# Shaping a minibinder against polyhydroxyalkanoic acid synthase

The target is a protein from Pseudomonadota annotated as polyhydroxyalkanoic acid synthase, possibly just one domain of it.

Target sequence: MAEIFIQRDHTLGMEKARAVAAQWQKEAEEDWGMDCTYVANETNEKGEVQDRLNFERAGASGHLCVTATHLSMRLELGFLMASFKDKIEEKISSNLDKLLG

The site is mostly helical. The target's W32, F79, L80, M81 and F84 offer nonpolar surface, while D31, R57, K87 and K91 supply charges. A 75-residue minibinder meets them mainly through its helices 2 and 3.

Starting binder: NAKQFAKKVIKRLKELKRLGKSGEMSANDAVHEALDFAEDSIQEMKRRGMKLSKQFVDKVWNLLLATMAVAEASQ

This is the structural model for those sequences.
């Protein structure tokens, strides 16, 4: 098993960050057939408001969290995908950067 | 046409799996090529306004996993 962890600081504010998370959800569901659950207005361990998008499919599962100034993503790869972690991370990072503008 | 494009995508992904399994192509190279081709194909279908059916997306995902399984068995 392998884990991808990606973080980005941003200055979009919460409204635009939610739009990024919504677009990620749309692509995960429509392009990659993932099952997603969106949880809004959590309070994280730092006391900040965050939204969390959970996503999963056979071979990969994870979540995306956004705040007004930060985006983080964790993806756990099943054993087949774990050998290709670096390639998969490269593709995800590129996509997240496009979404953040 | 979307059905013809999707059939070509599936045919190529099946060929990459076969090449990796037969040893005609490095199994790891076949996986890397399959990942690139799948992403490029999905983006091209979206650019052309083609709808991605659930059956197509499931087939693509399963072929990617199968090609990875070939690479794992080769190690």
């Amino acid at each position: 098993m392998a884990e991808i962890f990606i973080q980005r600081d941003h200055t979009l504010g919460m409204e635009k960050a939610r739009a990024v998370a919504a677009q990620w959800q749309k692509e995960a569901e429509e392009d990659w057939g993932m099952d997603c659950t969106y949880v809004a207005n959590e309070t994280n361990e730092k006391g900040e408001v965050q939204d969390r998008l959970n996503f999963e499919r056979a071979g990969a599962s994870g979540h995306l969290c956004v705040t007004a100034t930060h985006l983080s993503m964790r993806l756990e790869l099943g054993f087949l995908m774990a050998s290709f972690k670096d390639k998969i991370e490269e593709k995800i990072s590129s996509n997240l950067d496009k979404l953040l503008g | 046409n979307a059905k013809q494009f999707a059939k070509k995508v599936i045919k190529r992904l099946k060929e990459l799996k076969r090449l990796g399994k037969s040893g005609e192509m490095s199994a790891n190279d076949a996986v890397h090529e399959a990942l690139d081709f799948a992403e490029d194909s999905i983006q091209e279908m979206k650019r052309r306004g083609m709808k991605l059916s659930k059956q197509f997306v499931d087939k693509v995902w399963n072929l990617l996993l199968a090609t990875m399984a070939v690479a794992e068995a080769s190690q």

Every structure and change in binding here is computed, with nothing measured. Each variant is compared with the baseline, the best design so far, and all mutations are in the binder.

## Around the target's W32

Q: What happens when I42P is paired with W61Y?

A: The binder's I42 rests on the target's D31 and W32. W61 lies against the target's W32, R57 and M81 and hydrogen-bonds to the A58 backbone. The variant ranks lower, with no reliable placement on the target. Proline may disrupt helix 2, and tyrosine may fit tryptophan's space poorly.

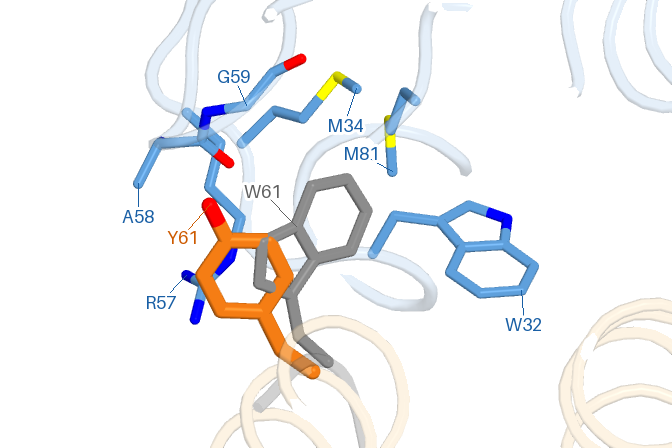
W61Y overlaid on the baseline pose near W32, R57, A58 and M81, with the old side chain gray, the new one orange and target residues blue. In every panel, a dashed line is a polar contact in that particular model; only those that persist from model to model count as bonds in the text.

Q: How do D36Y and L52I fare together?

A: D36 forms salt bridges with the target's K87 and K91, while L52, in a loop, touches target D31. This pair is predicted to bind worse, and its pose is uncertain. Losing the negative charge is a plausible cause, though L52I could contribute.

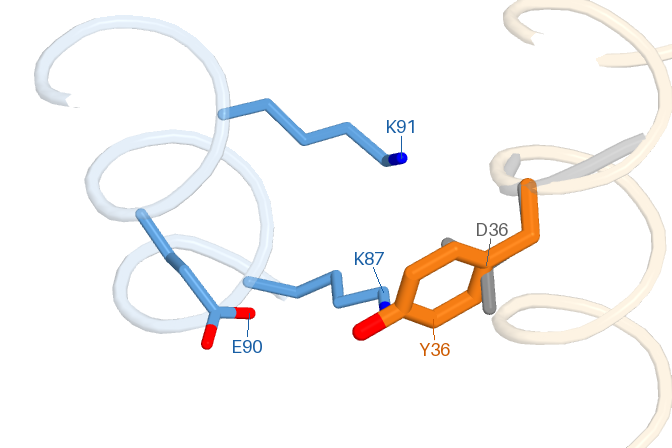
D36Y overlaid on the baseline pose near target K87, E90 and K91.

Q: What about L35G with W61I?

A: L35 only grazes the target's K87 and K91, whereas W61 spans W32, R57 and M81. The mutations are predicted to destabilize the complex, and no dependable pose emerges. Glycine tends to loosen helices, and isoleucine lacks tryptophan's broad ring, so either could be responsible.

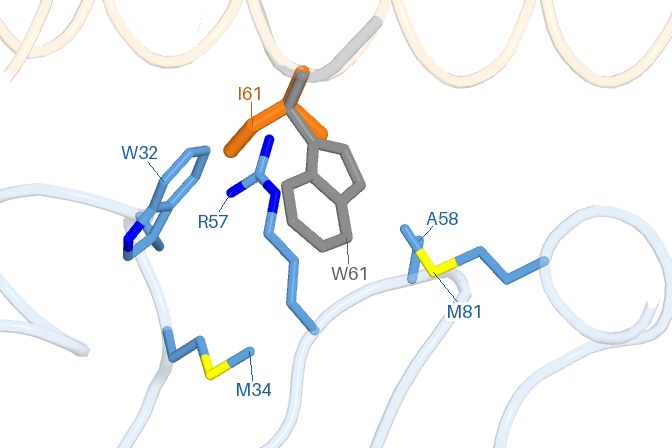
W61I superimposed on the baseline beside target W32, R57, A58 and M81.

Q: What does W61F do alone?

A: Here the only mutation is at the tryptophan that meets target W32, R57, A58 and M81. The variant ranks lower and cannot be placed with confidence. Phenylalanine is aromatic but smaller, and has no ring NH to donate a hydrogen bond. Tryptophan's size, its bond to A58, or both seem to matter.

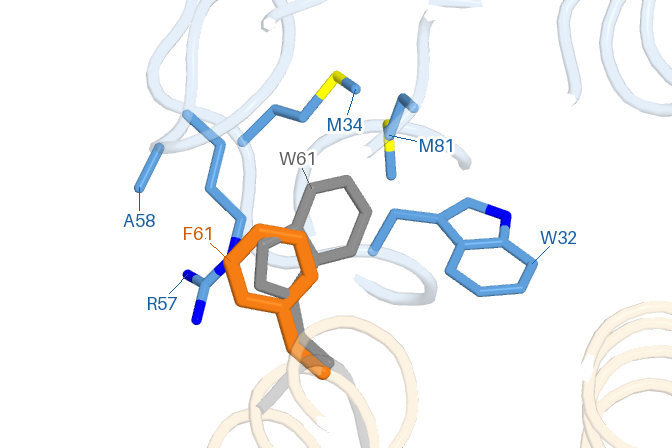
W61F set onto the baseline pose among target W32, R57, A58 and M81.

Q: And V31M combined with W61V?

A: The binder's V31 sits on target F84, away from W61's contacts around W32 and M81. Predicted binding is worse, with the docking unresolved. A small valine fits the pattern of poor tryptophan substitutes, leaving V31M's own effect unknown.

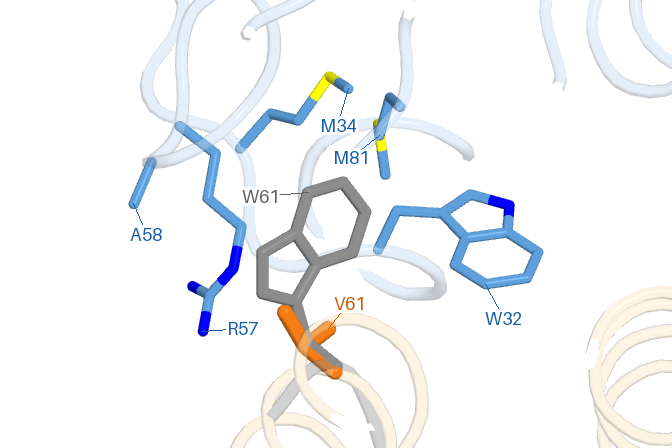
W61V overlaid on the baseline near target W32, R57, A58 and M81.

Q: What follows from K46I plus V57S?

A: K46 makes a salt bridge with the target's D31, and V57 nestles against D31 and W32. The variant ranks below the baseline, without a trustworthy pose. Giving up a charge pair and a nonpolar contact could each hurt.

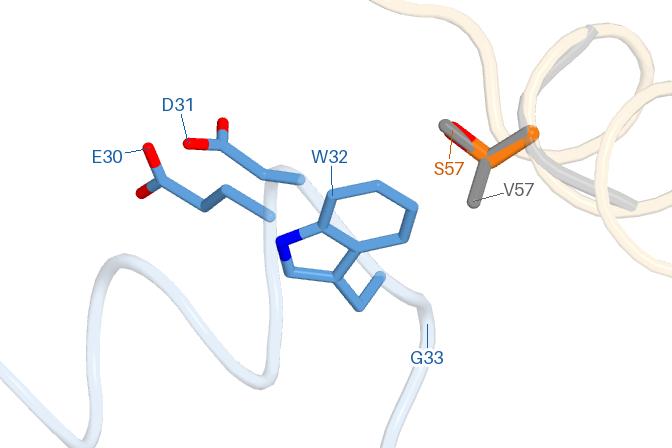
V57S placed in the baseline pose beside target E30, D31, W32 and G33.

## The lysine pair and the L80 patch

Q: What is the effect of L35Q?

A: The binder's L35 brushes the target's K87 and K91. Glutamine is predicted to destabilize the complex, and the binder's position becomes unclear. Such light contacts hardly explain this. Perhaps a nonpolar side chain here also supports the binder's own fold.

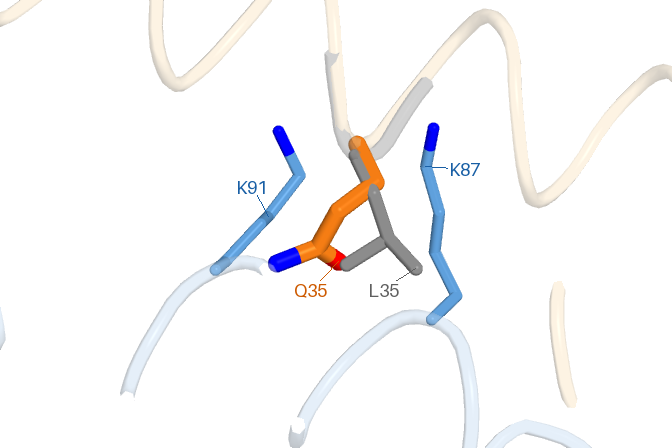
L35Q overlaid on the baseline next to target K87 and K91.

Q: How does D36Q do alongside D58S?

A: Both aspartates form salt bridges, D36 with target K87 and K91, and D58 with target R57. The neutral pair ranks lower and yields no convincing pose. Charge matching probably helps, though the two losses cannot be separated.

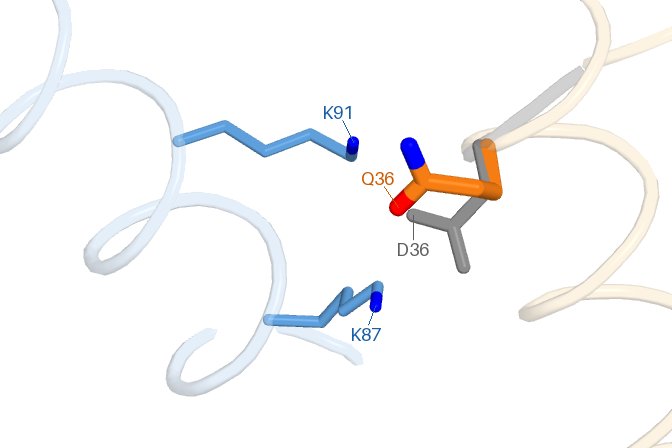
D36Q superimposed on the baseline near target K87 and K91.

Q: Where does M68E land?

A: M68 on helix 3 lies across the target's L80, M81 and F84. This variant is predicted to bind worse, with no settled arrangement. Pressing a charge against that greasy patch would likely cost hydration without offering a partner in return.

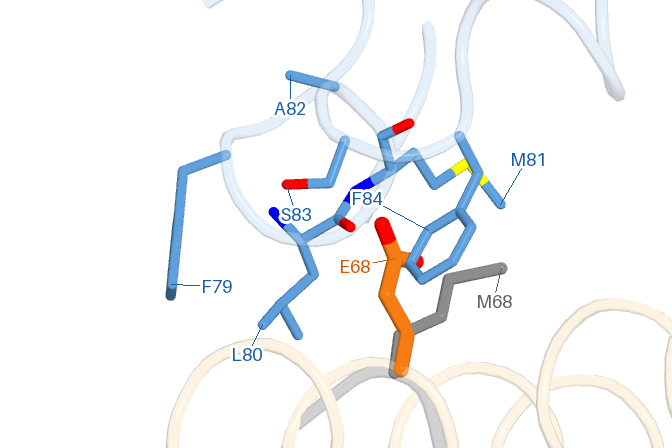
M68E set onto the baseline pose near target L80, M81 and F84.

Q: What comes of L65T with A69K?

A: L65 contacts the target's M81, and A69 its L80. Together the mutations rank lower, leaving the binding mode in doubt. Threonine offers less nonpolar surface, and lysine may be too long or too polar for alanine's spot.

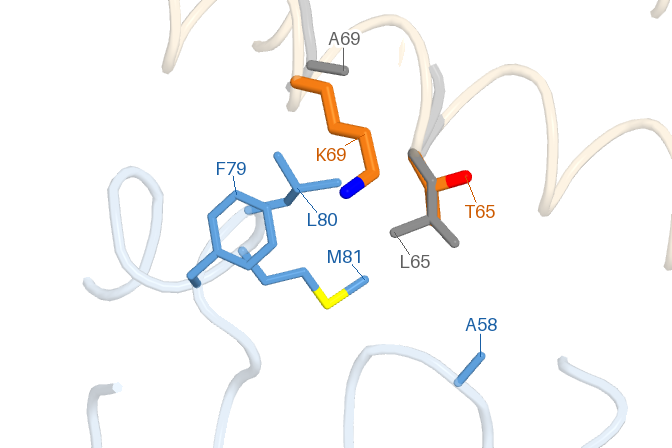
L65T and A69K overlaid on the baseline by target A58, F79, L80 and M81.

Q: What if L35Q is joined by M68L?

A: L35 skims target K87 and K91, and M68 covers L80, M81 and F84. The combination is predicted to bind worse and lacks a reliable pose. Since L35Q already ranks lower alone, this says little about leucine at 68.

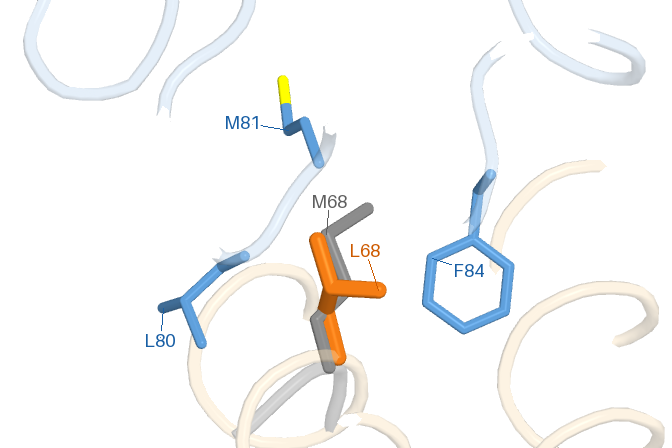
M68L placed in the baseline pose against target L80, M81 and F84.

## Helix 2 and the tip of helix 3

Q: How does the complex respond to H32N and E39T?

A: The binder's H32 leans on target F84, and E39 touches K91 and forms a salt bridge with it. The variant ranks far higher, so both mutations enter the baseline.

N32 makes only glancing contact with F84 and K87, while T39 stays against K91 and hydrogen-bonds to it. Elsewhere, binder Q43 gains a hydrogen bond to target D31, and L65 reaches A58. The shorter side chains may let the helices seat more closely, even without that salt bridge. Neither mutation can be credited alone.

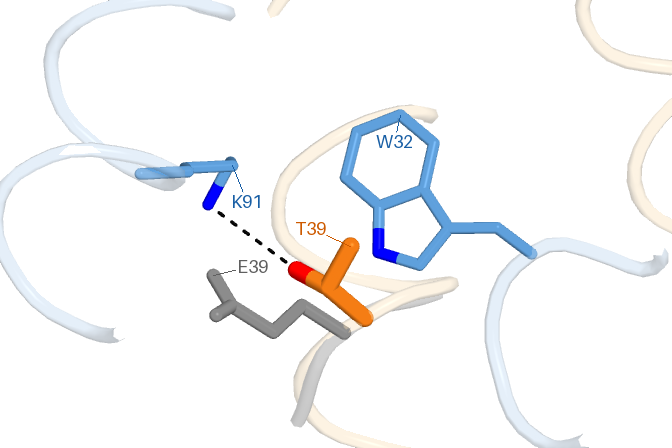
E39T shown with the target's W32 and K91.

Q: What does the charge reversal E72K do?

A: In the current baseline, E72 just brushes target L80. Lysine is predicted to bind better and is carried forward. K72 rests on the target's F79, plausibly because its long hydrocarbon stem and positive tip suit an aromatic ring better than a carboxylate does.

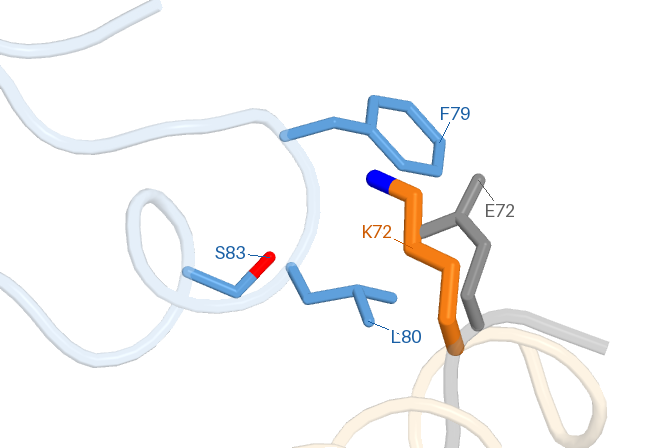
E72K shown near target F79, L80 and S83.

Q: What about L35I together with K59D?

A: L35 now sits against target K87, while the binder's K59 has no lasting contact with the target. The pair is predicted to stabilize the complex and joins the baseline. I35 reaches both K87 and K91, so its branched shape may suit their hydrocarbon stems. D59 also has no steady contact, but could contribute through overall charge.

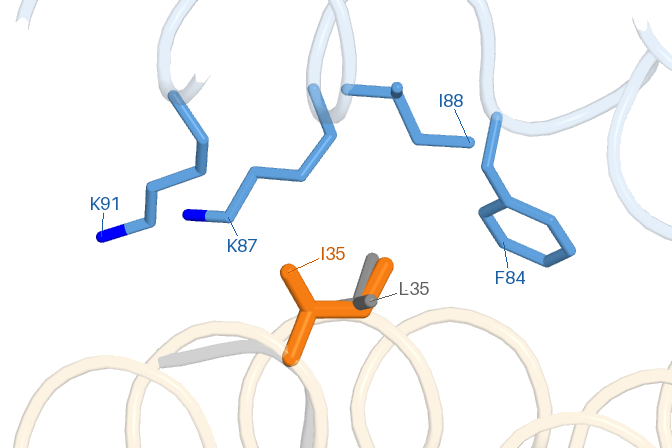
L35I shown among target F84, K87, I88 and K91.

## From the M81 patch across to D31

Q: How do L65R and M68V perform?

A: L65 and M68 both cover the target's L80 and M81, with M68 extending to F84. The variant ranks far lower, and no credible pose is found. Arginine brings charge to a nonpolar patch and valine has less reach than methionine, so both are suspects.

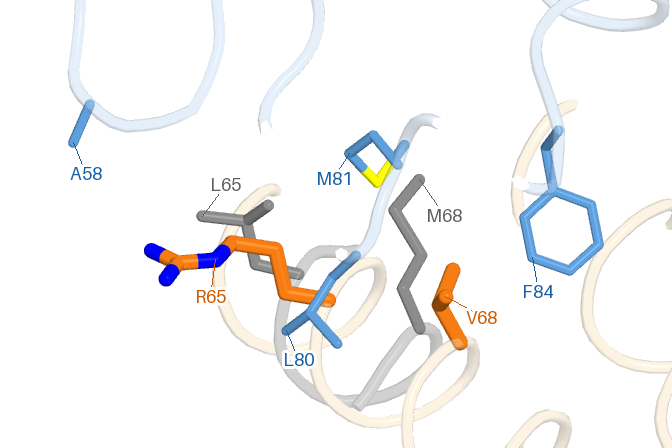
L65R and M68V shown with target A58, L80, M81 and F84.

Q: What results from I35Y with K46L?

A: I35 lies along target K87 and K91, and K46 holds its salt bridge to D31. Predicted binding is much worse, and the placement is uncertain. Tyrosine may be too bulky, while leucine, like isoleucine earlier at 46, cannot pair with D31's charge.

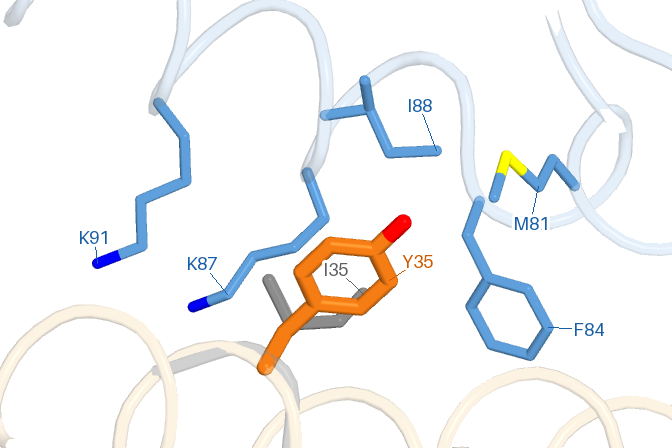
I35Y overlaid on the baseline near target F84, K87, I88 and K91.

Q: What does I42W do?

A: I42 fits against the target's D31 and W32. Tryptophan is predicted to destabilize the complex greatly. W42 keeps only the D31 contact. The binder's K46 and L52 lose their packing on D31, and V57 leaves W32, although W61 gains a hydrogen bond to the D31 backbone. The large ring probably wedges this region apart.

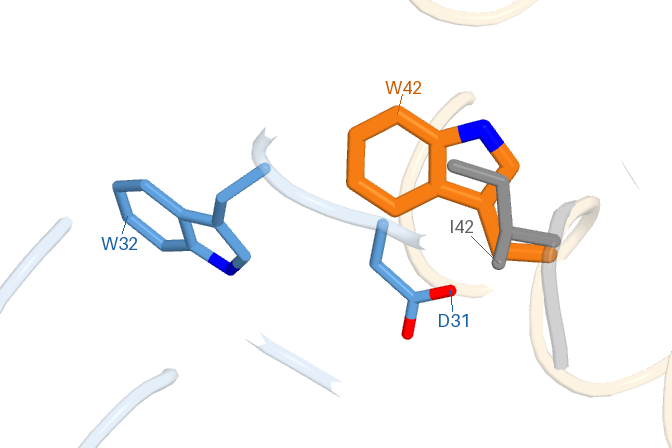
I42W shown beside target D31 and W32.

## The whole interface

The best design carries H32N, L35I, E39T, K59D and E72K. It ranks far higher than the start, and its interface is predicted with confidence.

Final binder: NAKQFAKKVIKRLKELKRLGKSGEMSANDAVNEAIDFATDSIQEMKRRGMKLSKQFVDDVWNLLLATMAVAKASQ

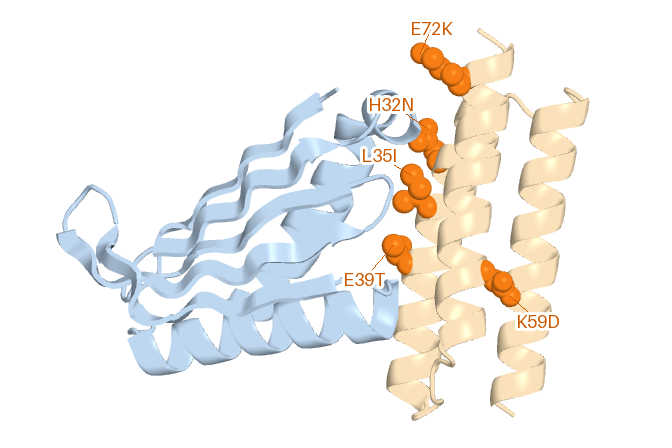
The final complex, with the target pale blue, the binder pale orange and side chains that differ from the start as orange spheres.

The predictions favor tryptophan at binder position 61, spanning the target's W32, R57 and M81 and bonding to the A58 backbone. Nearby, compact nonpolar I42 and V57 cover D31 and W32. The target's L80, M81 and F84 suit nonpolar partners such as L65, M68 and A69, and F79 suits lysine at 72.

Around these, the modelled interface pairs binder D36 with K87 and K91, K46 with D31, and D58 with R57, though none of these is tested alone. Also favored, each as part of a double mutation, are isoleucine at 35 and the shorter polar N32 and T39, the latter ending up against target W32.

The predictions argue against smaller residues at 61, a bulky ring at 42, glutamine at 35 and negative charge at 68. With less certainty, they also discourage polar or charged residues at 65, proline or glycine within helix 2, and neutralizing positions 36, 46 or 58.